Side-chain preferences of a minibinder against a Chloroflexota thiosulfate sulfurtransferase

A leucine in a loop of the target, a thiosulfate sulfurtransferase from Chloroflexota, offers a nonpolar foothold among largely polar neighbours. The starting design, a minibinder of 94 residues, lays its strands against it. All structures here are models, and each verdict on whether binding is strengthened, weakened or maintained comes from computation, not measurement.

Target sequence: MLPRGAAFQLDAPRRRPDAAHRCAYDRPRRGARRDGEATMTTAQSELLTTTDWLADHLDGVGSEFALIDAGEAVAYRRAHIPGAVGLPHPYLKGREQTRLVMTAPEFESLAGRLGISNDTPVVIYDDNASLHAARVWWVFEHFGHRDVRVVDGGLNAWLDEGRPLTSAPARPEAATFEARVDRGAHCTVDELLAIVEAGPDAPDAPQIWDTRSDGEWDGSNDRGNDRAGHVPGAKHLEWLRLMQGPPSRRFRPLDEIRALIEGAGIDPEAATVTY

Starting binder sequence: MRPRRIRVNIPDEDEEQPDVLIVITVNGGPNYRVMASRPKNRTIEVPKDRIVEGLRRIIREIPRDSNIGILVNAPGGDEEEKRRLAERLRREFE

The leucine is target L165, against which binder L21, V23 and M35 rest. Binder L21 also meets target T166, and binder M35 meets target P164. Around this patch, binder Q17 hydrogen-bonds to target S167, while binder R33 and T43 hydrogen-bond to the target backbone at D160 and G162, respectively. Binder N73 lies against target L159, and binder P75 against target D160. Each trial makes a replacement in the running best, initially the starting design, and is judged against it.

(1) V23→L lengthens a side chain on the binder's second strand that rests on target L165. The variant comes out behind in the prediction and is set aside. No reliable bound arrangement emerges, so its contacts cannot be read. Valine suits a β-strand, and the longer leucine may fit less easily into the space beside target L165.

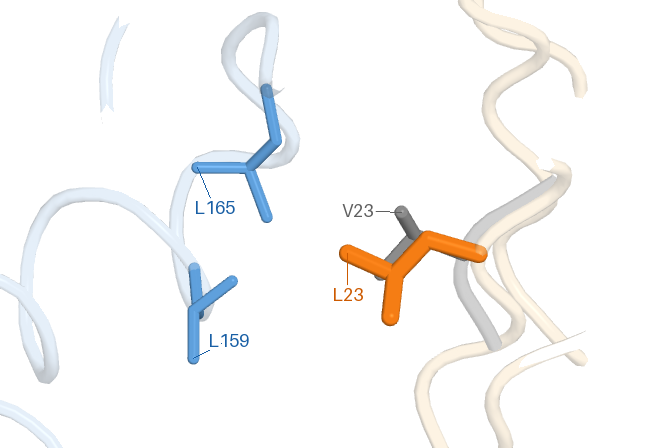
Binder V23→L near target L159 and L165, with the old side chain in gray, the new one in orange and target residues in blue. Here and below, any dashes link polar atoms that lie close in one sampled model; a bond that most other predictions lack is treated as absent in the text.

(2) E15→Y puts an aromatic ring in place of a binder loop glutamate that has no consistent contact with the target. Predicted affinity is much higher, and the variant becomes the running best. The tyrosine lies against target R77 and R78 and hydrogen-bonds to the backbone of R77. Elsewhere, the backbone of binder I10 gains a hydrogen bond to target R78, while binder M35 leaves target P164. Tyrosine offers both a flat face for arginine to lie on and a polar tip, which probably lets it anchor this loop to the target helix.

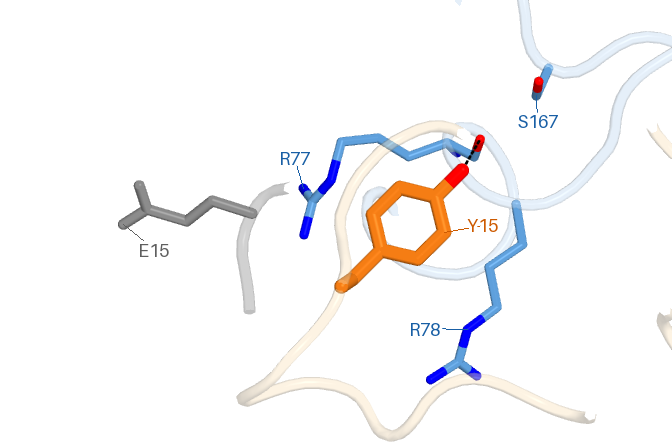
Binder E15→Y with target R77, R78 and S167, the old binder being laid onto the new pose.

(3) P11→Y replaces a proline in the same binder loop that only grazes target R78. The replacement is predicted to be severely damaging, and proline stays. The variant cannot be placed on the target with any certainty. Proline restricts the backbone, so its likely contribution is to shape the loop for neighbouring residues.

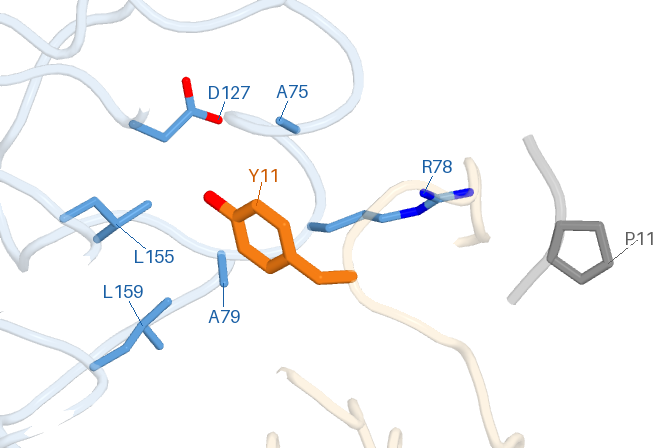
Binder P11→Y, laid onto the earlier design's pose, with target A75, R78, A79, D127, L155 and L159.

(4) P75→L alters another binder loop, where the proline sits against target D160. This is predicted to be tolerated, with no clear gain, and the running best is unchanged. Leucine reaches target N156, L159, D160 and P247, and binder R33 gains a salt bridge with target D160. A broader set of contacts thus need not mean stronger predicted binding.

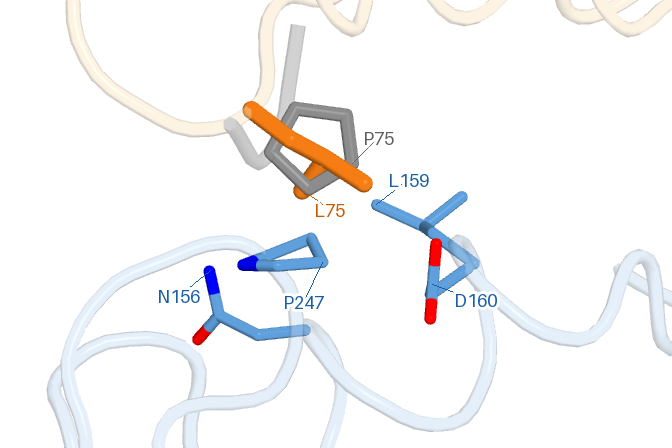
Binder P75→L among target N156, L159, D160 and P247.

(5) N41→K exchanges a binder loop asparagine, which lies against target P164 in the running best, for a longer, positively charged residue. Predicted affinity is lower, so asparagine is retained. Lysine makes only glancing contact with target P164, suggesting that the compact amide fits this stretch more closely than a flexible charged chain can.

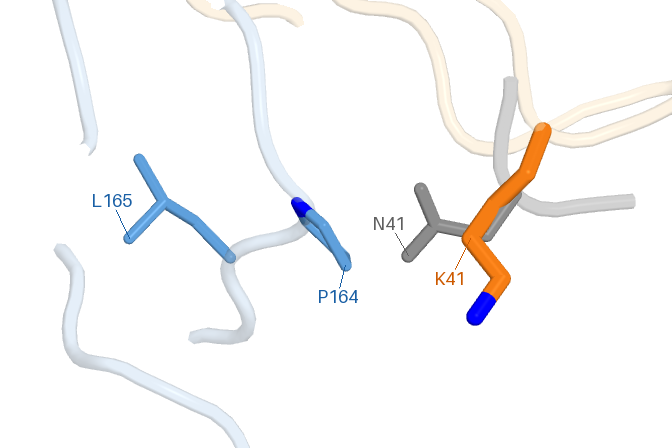
Binder N41→K beside target P164 and L165.

(6) D12→R reverses the charge of a binder loop residue that touches target V74 and forms a salt bridge with target R78. The variant falls far behind in the prediction and is dropped. Arginine still touches target V74, but its salt bridge is with target E72. The new pairing apparently cannot substitute for the old, perhaps because it brings a positive charge close to target R78, on which binder I10 and Y15 also rely.

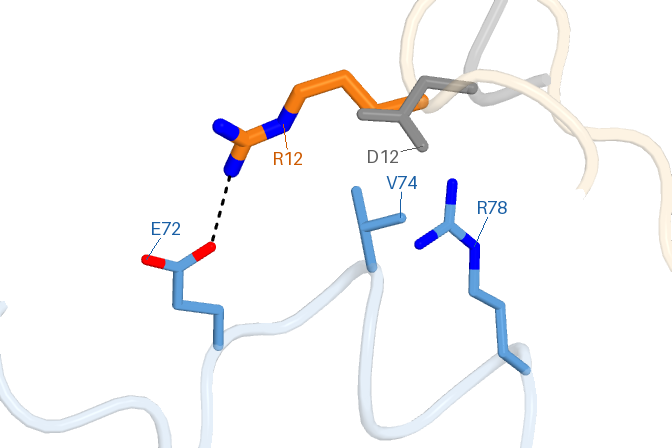
Binder D12→R with target E72, V74 and R78.

(7) Q17→M substitutes a nonpolar side chain of similar length for a binder loop glutamine that now rests on target S167. Predicted affinity is about the same, and the replacement is not carried forward. Methionine keeps that contact and extends to target P169. The position seems to accept either chemistry, with little reward for added nonpolar surface.

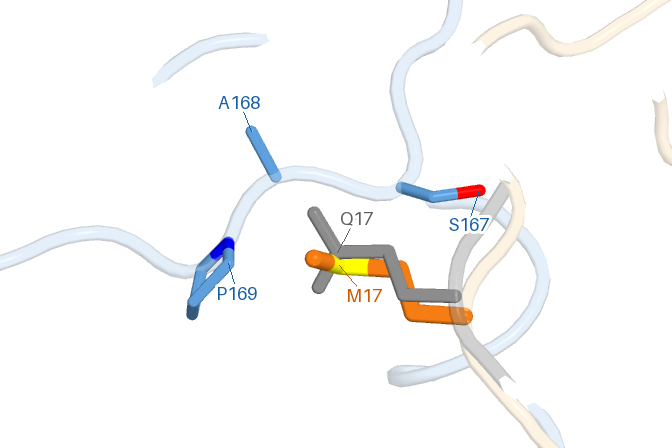
Binder Q17→M alongside target S167, A168 and P169.

(8) P75→F introduces an aromatic ring where the binder's loop proline meets target D160. The replacement is predicted to be damaging and is not kept. Phenylalanine contacts target D127, N156 and L159, but not D160. Since leucine preserves that contact and is tolerated, the bulk and shape of the ring are a likelier cause than the loss of proline itself.

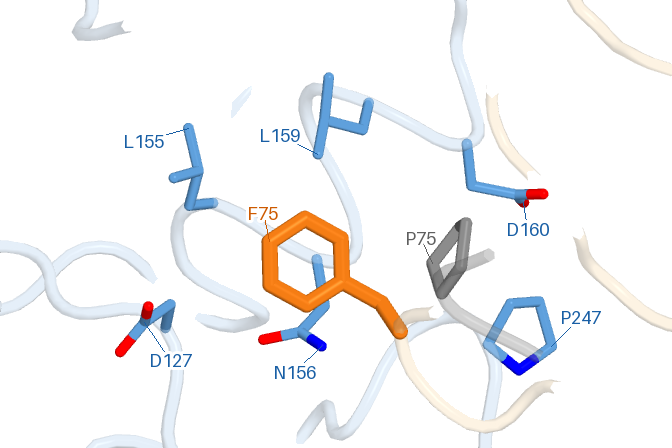
Binder P75→F with target D127, L155, N156, L159, D160 and P247.

(9) N27→E adds a negative charge at a binder loop position with no persistent target contact. Predicted affinity is much lower, and the running best stands. Modelling yields no dependable pose from which to read a cause. Repulsion from the nearby acidic D160 of the target is one plausible explanation, since charges can interact without touching.

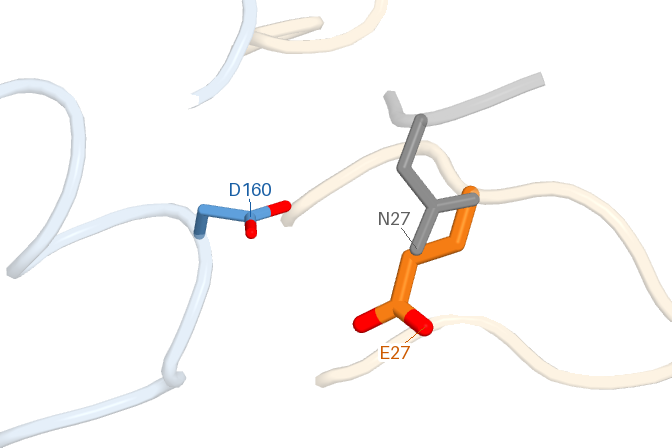
Binder N27→E and target D160.

(10) L21→Y enlarges a residue on the binder's second strand that nestles against target A79, L165 and T166. This variant comes out far behind in the prediction, so leucine remains. Its placement on the target is uncertain. The leucine sits where two target segments come together, and that space probably cannot take a long, rigid ring with a polar tip.

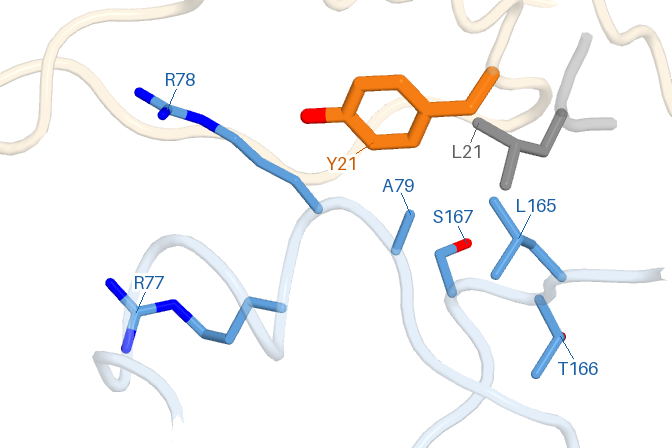
Binder L21→Y amid target R77, R78, A79, L165, T166 and S167.

(11) S37→D places a carboxylate in a binder loop where serine lightly brushes target L165. The replacement is predicted to be advantageous and joins E15→Y in the running best. Aspartate itself only skims target L165, T166 and S167, but binder N41 gains a hydrogen bond to the backbone of target L165. The benefit may therefore be indirect, with aspartate settling the loop so that the asparagine is better positioned.

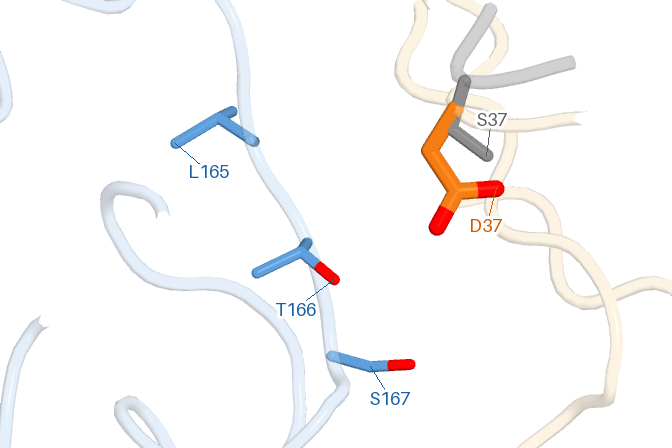
Binder S37→D next to target L165, T166 and S167.

(12) P11→L puts an aliphatic side chain in place of the binder loop proline that just reaches target R78. Predicted affinity is far lower, and the variant is discarded. Leucine touches that arginine just as lightly, but the surroundings change. Binder D12 loses its salt bridge to target R78, binder Y15 its hydrogen bond to target R77, and binder N73 its contact with target L159. New hydrogen bonds from binder Q17 and P18 to target S167 do not compensate. The pattern suggests that the loop rearranges without its proline.

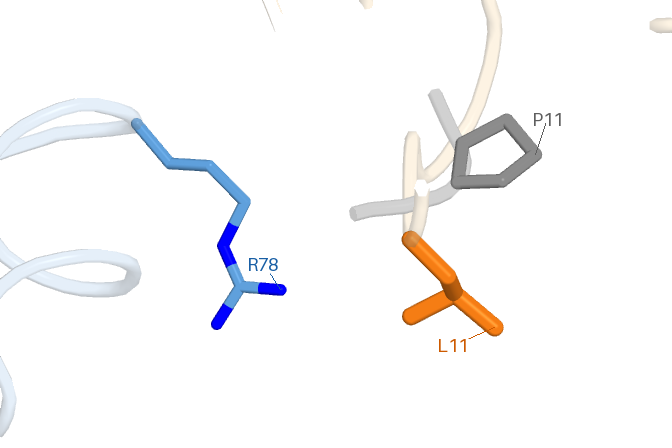
Binder P11→L beside target R78.

(13) P75→L is now made in the running best that carries S37→D, where the binder proline still lies against target D160. The two designs come out level in the prediction, and proline is kept. Leucine touches target L159, D160 and P247, while binder N73 loses contact with target L159. One contact may simply be traded for another.

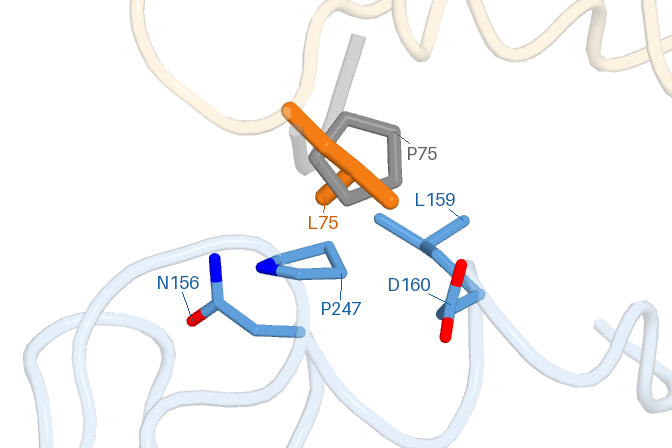
Binder P75→L with target N156, L159, D160 and P247.

(14) P75→F is made in that same background, again replacing the binder proline that rests on target D160. The variant comes out behind in the prediction and is not adopted. The ring meets target N156 and L159 but leaves D160. Binder N73 also parts from target L159, although binder D37 gains a hydrogen bond to target T166. In both backgrounds, phenylalanine appears to fit here less well than proline or leucine.

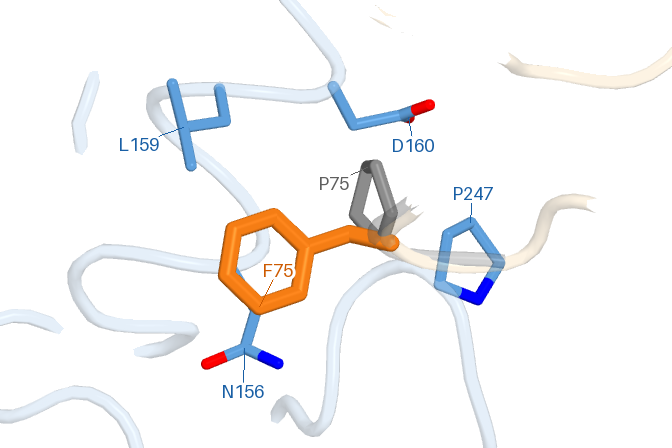
Binder P75→F near target N156, L159, D160 and P247.

(15) R33→K keeps a positive charge on the binder's third strand, where arginine hydrogen-bonds to the backbone of target D160 and lies along target E161 and G162. The variant comes out ahead in the prediction and becomes the running best. Lysine preserves the backbone hydrogen bond and rests against target D160 and E161, while binder N27 gains a hydrogen bond to target D160. The smaller charged group plausibly fits this acidic helix end more neatly and lets the asparagine approach.

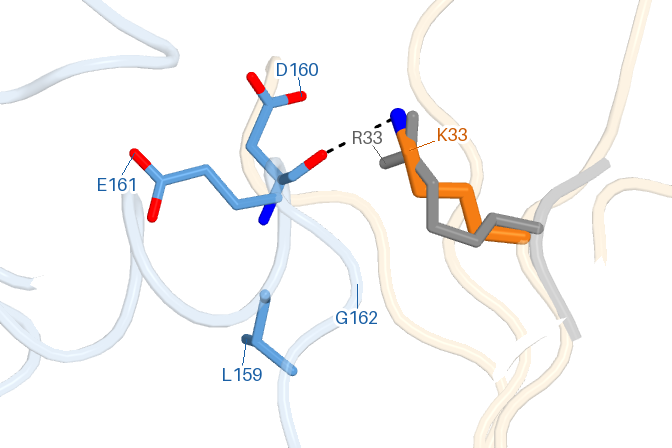
Binder R33→K with target L159, D160, E161 and G162.

(16) P11→I brings a β-branched residue to the binder loop position where proline has marginal contact with target R78. The replacement is predicted to be strongly damaging and is rejected. Isoleucine's own contact is equally marginal, but the salt bridge from binder D12 to target R78 disappears, as do the hydrogen bonds from binder Y15 to target R77 and from binder N27 to target D160. With tyrosine, leucine and isoleucine all faring poorly, the loss of proline's backbone constraint is the likeliest common cause.

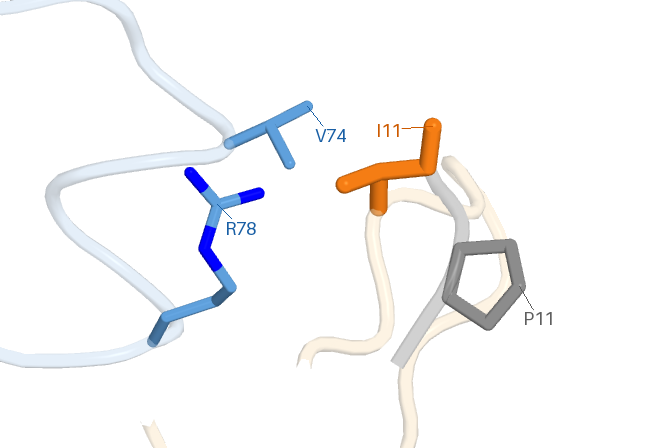
Binder P11→I with target V74 and R78, the old binder being laid onto the new pose.

(17) N27→L exchanges the binder loop amide that hydrogen-bonds to target D160 for a nonpolar group of similar size. Predicted affinity is essentially unchanged, and asparagine stays. Leucine rests against target D160, while binder K33 loses contact with target E161 and binder P75 with target D160. The hydrogen bond thus seems dispensable, which is consistent with charge being the difficulty for glutamate at this position.

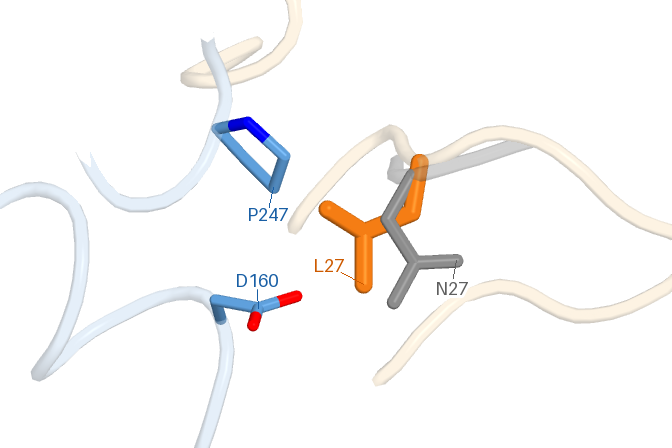
Binder N27→L near target D160 and P247.

The best design overall carries E15→Y + R33→K + S37→D. It comes out far ahead of the starting design in the prediction, and its interface is modelled with confidence.

Final binder sequence: MRPRRIRVNIPDEDYEQPDVLIVITVNGGPNYKVMADRPKNRTIEVPKDRIVEGLRRIIREIPRDSNIGILVNAPGGDEEEKRRLAERLRREFE

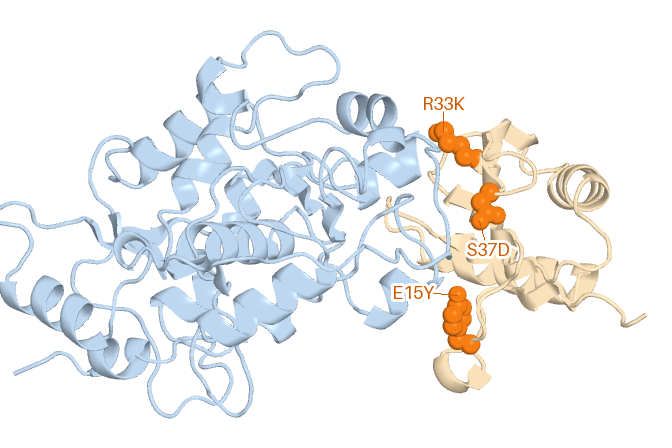
The whole final complex, with the target in pale blue, the binder in pale orange and the side chains from E15→Y + R33→K + S37→D as orange spheres.

The predictions favor a binder that engages three neighbouring parts of this target. At the target's R77 and R78, they favor a tyrosine at binder position 15, the source of the largest predicted gain, together with an acidic residue at binder position 12 and a proline at position 11 that probably holds the loop in shape. Around target L165, they favor modestly sized aliphatic side chains, as in binder L21 and V23, supported by M35. Short polar residues border that patch, with binder N41 bonding to the target backbone and binder D37 possibly helping to position it. At the target's acidic D160 and E161, lysine is preferred to arginine at binder position 33, and a neutral residue, either asparagine or leucine, suits position 27.

Elsewhere in the binder, position 17 accepts glutamine or methionine and position 75 accepts proline or leucine, with little change in predicted affinity. The predictions argue against replacing the proline at binder position 11, enlarging the side chains at 21 or 23, placing phenylalanine at 75, or introducing a positive charge at 12 or 41 or a negative one at 27.